Biochemist: The target is a DNA repair protein from Flavobacteriaceae: MKNLLKYKEYLGTVSFSDEDQCLYGKLIGIDDLVSYESDSVSGLKKAFEDAVEDYLETCKSLNKNPLKSYRGVFNIRTTPEKHETLAIMAQKNGLKLNQLVNKAFEEFIQKAAVTEGFLD

The starting nanobody, numbered sequentially along its chain, is: EVQLVESGGGLVQPGGSLTLSCAASGFTDSSRWTAWYRQAPGKKRELVAYIMRGGPADYMDSVKGRFTISRDNAKNSVYLQMNSLRAEDTAVYYCAKARKYAISSYGSSNYYWGQGTLVTVSS

Co-folded model of the target and the binder:
Amino acid sequence: MKNLLKYKEYLGTVSFSDEDQCLYGKLIGIDDLVSYESDSVSGLKKAFEDAVEDYLETCKSLNKNPLKSYRGVFNIRTTPEKHETLAIMAQKNGLKLNQLVNKAFEEFIQKAAVTEGFLD
Amino acid sequence: EVQLVESGGGLVQPGGSLTLSCAASGFTDSSRWTAWYRQAPGKKRELVAYIMRGGPADYMDSVKGRFTISRDNAKNSVYLQMNSLRAEDTAVYYCAKARKYAISSYGSSNYYWGQGTLVTVSS
């Protein structure tokens, strides 16, 4: 979360290359690759914003909806014991397993924001 | 005046390897990105891998672990080592150099483009 650029609905990283003597970064949260670079902080912000605008314009010209990598679906492998416990808890509370798990995610995210340890 | 010349394409069996080369000449612009794109018949051109002059590099997901992009600045050359080749890797491979400070999956007509080298993966 920290040290990210934001423009419209896109996030971009900030990195330093000693070998190139420049700043660079890439968009995150999209399936496509988009990277940018500059010799200065203000130049990097502009390169990032221009890269977002170029990406959006290119998607439009190709009749492609800009995609996000974080679509809300992923797979988790856990223990049979945790799986059974969560399934029973969901049933007892009148919830589908996904609903229960998302409640747990919300609580964890809220707790991590207070401690900042997991969001750094 | 400015040129990108690809070489190293050919016919290879699945599981095989090829090394593509891109020799650059005549460049004076400040863009740091050099990339390999590919275009299979009936498909959009897609970014395969890119590298900065100093070495930061990235790859499309389907080639990570199989392809390696590298450079030799003394020879003004960029290479794509392709291992564990699959039929879906069959395409014309293009070397490109961005004219802007940014590079993306689809590229732009205003990049500098080579003429391409054909890679065919077939049993």

Structural biologist: All structures and binding effects here are computed and would need testing by experiment.

Biochemist: How does the binder take p.Gly54Ala, p.Tyr101Pro and p.Gly107Ser?

Structural biologist: Gly54 in CDR2 hydrogen-bonds through its backbone to target Asp20. In CDR3, Tyr101 pairs backbones with target Glu37, while Gly107 has no lasting contact. The candidate scores below the start. Without a reliable pose, the cause is unclear.

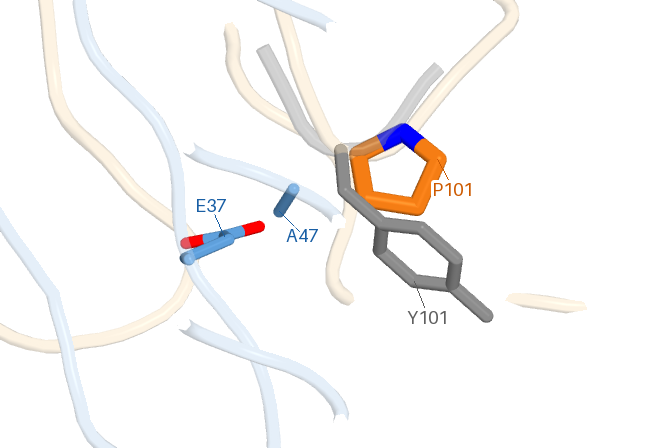
Binder p.Tyr101Pro, with the old side chain gray, the new one orange, and target Glu37 and Ala47 blue. Each close-up shows one of several predicted models, with close polar atoms joined by dashes; the text follows the consensus of the predictions, so the two can differ.

Biochemist: What about p.Trp33Ala with p.Tyr101Asp?

Structural biologist: Trp33 in CDR1 covers target strand residues Ser35, Tyr36 and Glu37; Tyr101 also rests against Glu37. The pair is predicted to be tolerated, without gain, so the start remains the working design. Ala33 only grazes Glu37, and Asp101 keeps the backbone bond despite the like charges. A new backbone bond between binder Arg53 and target Glu37 may compensate.

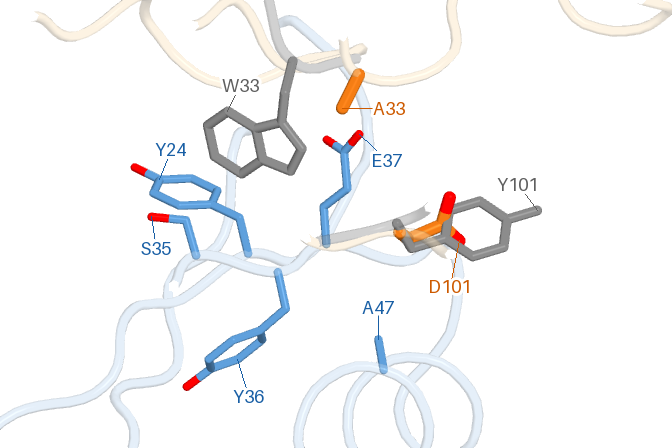
Binder p.Tyr101Asp and p.Trp33Ala with target Ser35, Tyr36 and Glu37.

Biochemist: And p.Lys100Asn, p.Tyr101Asp and p.Ser105Asp?

Structural biologist: Lys100 forms a salt bridge with target Asp54, Tyr101 pairs with target Glu37, and Ser105 bonds to target Leu33 beside Asp32. The modelled interface deteriorates sharply. No dependable pose emerges, but added negative charge plausibly suits this acidic surface poorly.

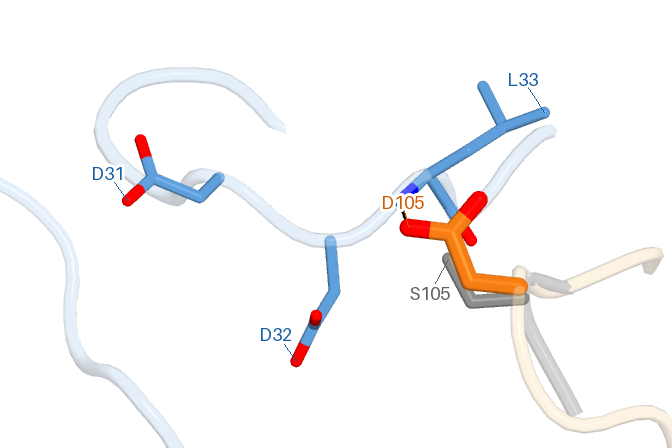
Binder p.Ser105Asp with target Asp31, Asp32 and Leu33.

Biochemist: What follows from p.Ser31Lys, p.Ser104Arg and p.Tyr106Thr?

Structural biologist: Ser31 brushes target Glu37, Ser104 meets target Val34, and Tyr106 lies against target Thr58 and Leu62, hydrogen-bonding to Asp32 and Lys64. The set is predicted to diminish binding. Its placement is uncertain, though threonine may be too short to preserve that packing.

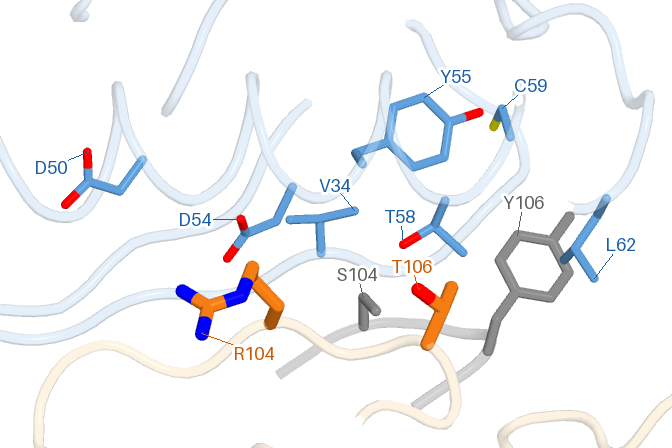
Binder p.Tyr106Thr and p.Ser104Arg, overlaid on the earlier pose, with target Val34, Thr58 and Leu62.

Biochemist: Suppose p.Arg32Tyr accompanies p.Tyr101Asp?

Structural biologist: Arg32 makes salt bridges with target Asp39 and with Glu37, Tyr101's partner. This scores below the working design. The pose is unresolved; losing a positive charge and adding a negative one near these carboxylates is a likely cost.

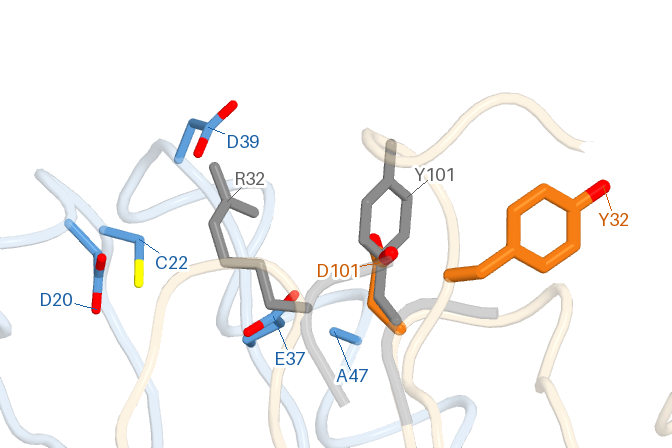
Binder p.Tyr101Asp and p.Arg32Tyr with target Cys22, Glu37 and Asp39.

Biochemist: How about p.Gly54Lys and p.Ile103Ser?

Structural biologist: Both original residues bond through their backbones, Gly54 to target Asp20 and Ile103 to target Ser35. The replacements are predicted to be severely damaging. There are no trustworthy contacts to explain this, although side chains can influence loop shape.

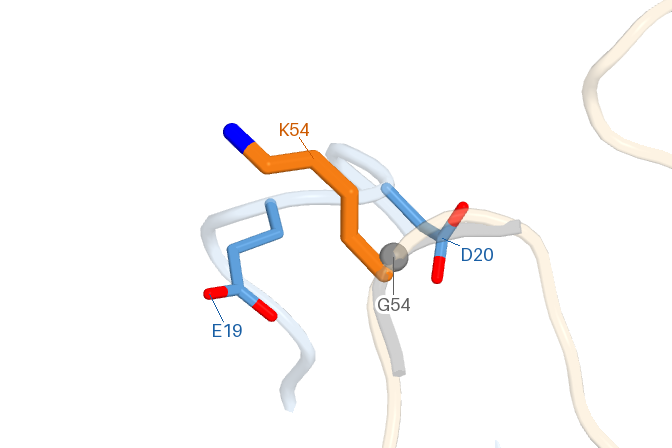
Binder p.Gly54Lys, overlaid on the earlier pose, with target Glu19 and Asp20.

Biochemist: And p.Arg32Tyr, p.Trp33Ala and p.Arg53Lys?

Structural biologist: Arg32 bridges to target Glu37 and Asp39, Trp33 covers the target strand, and Arg53 skims target Asp20. The modelled interface deteriorates, leaving no convincing pose. Tyrosine's inability to form those salt bridges may contribute.

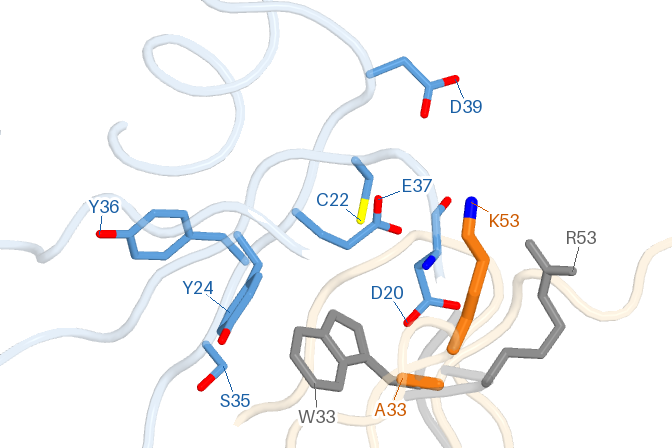
Binder p.Arg53Lys and p.Trp33Ala, overlaid on the earlier pose, with target Asp20, Tyr36 and Glu37.

Biochemist: What do p.Tyr101Pro, p.Ala102Tyr and p.Tyr106Leu do?

Structural biologist: Tyr101 pairs with target Glu37, Ala102 touches target Tyr36 and Ala51, and Tyr106 hydrogen-bonds to target Asp32 and Lys64. This candidate scores far above the start and becomes the working design.

Pro101 keeps the backbone bond and adds target Ala47. Tyr102 retains alanine's partners and reaches Asp50 and Asp54 on the target helix. Leu106 gives up the hydrogen bonds and nestles against target Asp32, Tyr55 and Thr58. Binder Lys100 loses its salt bridge, so fuller packing and a stiffer loop may outweigh the lost polar contacts. No replacement earns sole credit, and proline also appears in an earlier, lower-scoring combination.

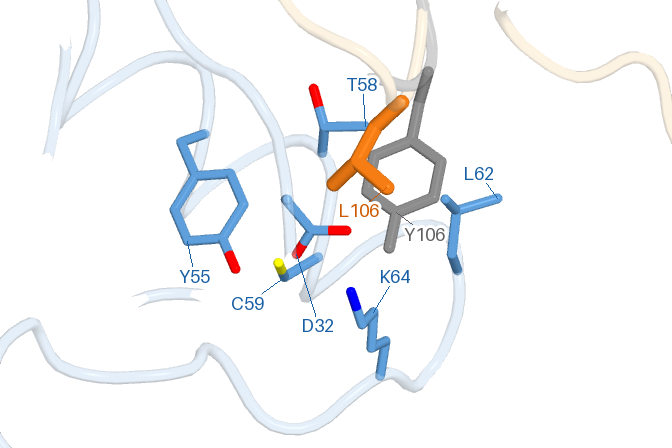
Binder p.Tyr106Leu with target Asp32, Tyr55, Thr58 and Lys64.

Biochemist: From there, what about p.Arg32Tyr, p.Pro101Tyr and p.Leu106Tyr?

Structural biologist: Arg32 holds its salt bridges, while Pro101 and Leu106 reach target Ala47 and Tyr55, respectively. The combination is predicted to diminish binding greatly. No pose is reliable, which suggests that binder Tyr102 cannot carry the interface without support from these positions.

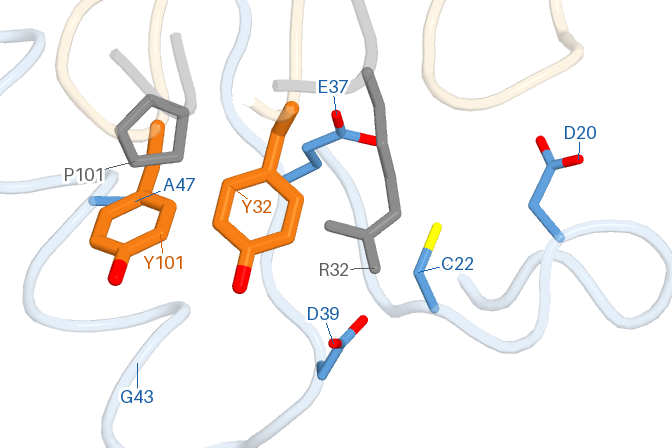
Binder p.Pro101Tyr and p.Arg32Tyr with target Glu37, Asp39 and Ala47.

Biochemist: And p.Tyr50Phe with p.Arg53Gly?

Structural biologist: Tyr50 in CDR2 sits against target Leu33 and Ser35, hydrogen-bonding to the serine; Arg53 hardly reaches target Asp20. The modelled interface improves, and both replacements join the working design. Phe50 keeps the packing without the hydrogen bond, and Gly53 stays marginal. Binder Gly55 gains a backbone bond to target Asp20, while binder Leu47 leaves target Leu33. The extra glycine may help the loop settle, though the two effects are not separated.

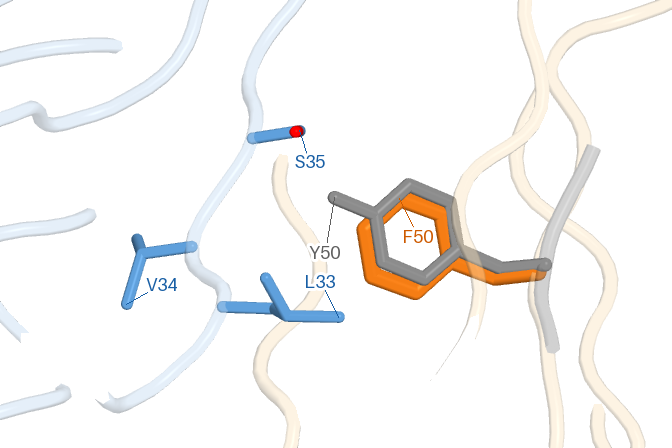
Binder p.Tyr50Phe with target Leu33, Val34 and Ser35.

Biochemist: What happens with p.Gly55Arg, p.Tyr102Phe and p.Ile103Tyr?

Structural biologist: Gly55 has that bond to Asp20, Tyr102 spans the target's strand and helix, and Ile103 pairs with target Ser35. This scores far below the working design. Phe102 and Tyr103 keep the same partners, but Arg55 trades its bond for contact with target Tyr24. Binder Phe50 and Met52 lose some packing, so a disturbed CDR2 may be responsible, despite a new salt bridge from binder Arg71 to Asp20.

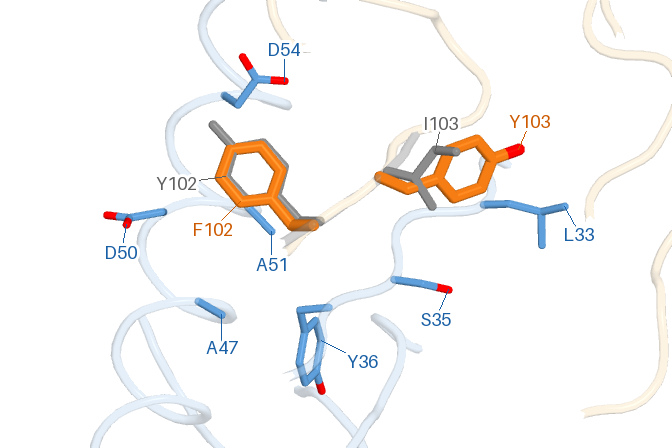
Binder p.Tyr102Phe and p.Ile103Tyr with target Ser35, Tyr36, Asp50 and Asp54.

Biochemist: How do p.Arg32Lys and p.Ser105Phe fare?

Structural biologist: Arg32 both packs against and bridges to target Glu37; Ser105 bonds to the backbone of target Leu33 through its own backbone and hydroxyl. The modelled interface deteriorates markedly. Lys32 keeps the salt bridges but loses the Glu37 packing. Phe105 meets target Asp32 and lacks the hydroxyl bond, and binder Gly55 releases target Asp20. Preserving charge and backbone pairing seems insufficient.

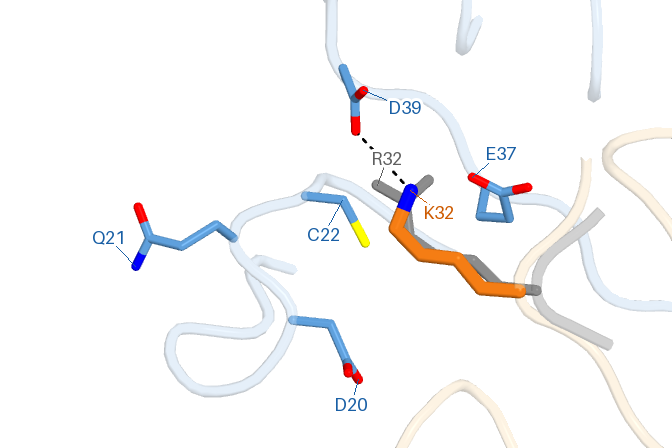
Binder p.Arg32Lys with target Cys22, Glu37 and Asp39.

Biochemist: And p.Tyr102Thr, p.Ile103Ser and p.Asn110Gly?

Structural biologist: Tyr102 lies against target Tyr36 and the helix, Ile103 pairs with target Ser35, and Asn110 grazes target Asp54. The set is predicted to be highly damaging. Smaller side chains may leave CDR3 poorly supported, but no firm pose backs that inference.

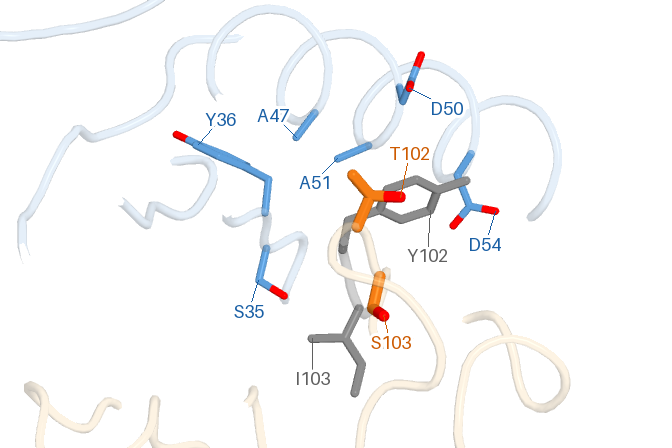
Binder p.Tyr102Thr and p.Ile103Ser with target Ser35, Tyr36 and Ala51.

Biochemist: What about p.Asp58Val with p.Pro101Tyr?

Structural biologist: Asp58 forms a salt bridge with target Lys26 and touches Leu33; Pro101 contacts target Glu37 and Ala47. The candidate scores far below the working design and cannot be placed reliably. Losing the charge pair, proline's rigidity or both could explain it.

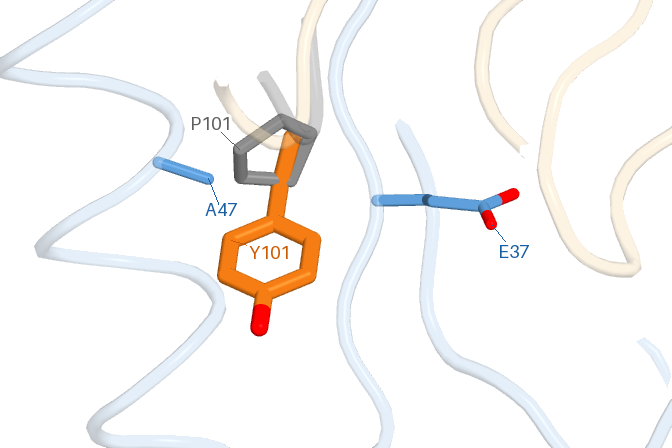
Binder p.Pro101Tyr with target Glu37 and Ala47.

Biochemist: And p.Gly55Asn, p.Tyr102Phe and p.Ser108Ala?

Structural biologist: Gly55 bonds to target Asp20, Tyr102 rests on the target helix, and Ser108 brushes target Asp54. Together the replacements are predicted to diminish binding sharply. The binder shifts: Asn55 and Ala108 have no stable partners, and Phe102 moves to target Leu33 and Ser35. Both candidates that replace Gly55 also remove Tyr102's hydroxyl, so either loss could matter.

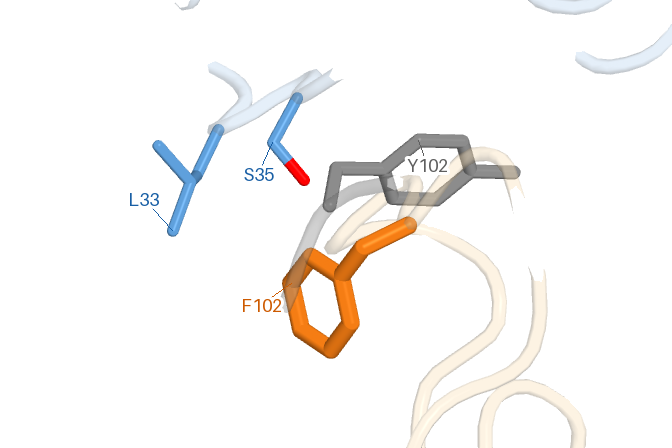
Binder p.Tyr102Phe, with the old binder overlaid on the new pose, beside target Leu33 and Ser35.

Biochemist: Which design comes out best?

Structural biologist: The one carrying p.Tyr50Phe, p.Arg53Gly, p.Tyr101Pro, p.Ala102Tyr and p.Tyr106Leu, which scores far above the start and has a confidently predicted interface: EVQLVESGGGLVQPGGSLTLSCAASGFTDSSRWTAWYRQAPGKKRELVAFIMGGGPADYMDSVKGRFTISRDNAKNSVYLQMNSLRAEDTAVYYCAKARKPYISSLGSSNYYWGQGTLVTVSS

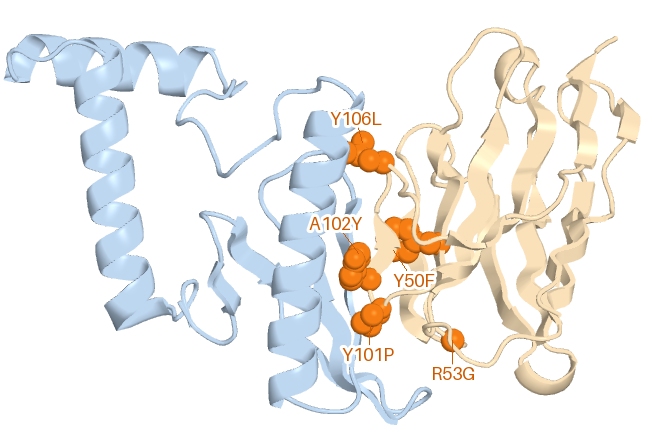
The whole final complex, target pale blue and binder pale orange, with side chains that differ from the start as orange spheres.

Biochemist: What does this target want from a binder?

Structural biologist: The predictions favor a CDR3 whose backbone pairs with target Leu33, Ser35 and Glu37, with rigid Pro101, aromatic Tyr102 and aliphatic Leu106 reaching the helix, alongside Ile103 and small, polar Ser105. They favor binder Arg32 facing target Glu37 and Asp39, acidic Asp58 facing target Lys26, an aromatic ring at binder position 50, and a glycine-rich CDR2 turn beside target Asp20.

They disfavor combinations that make CDR3 much more acidic, shrink its central side chains, or replace binder Arg32, Gly54 or Gly55. Since every candidate changes several residues, each single-position preference remains an inference.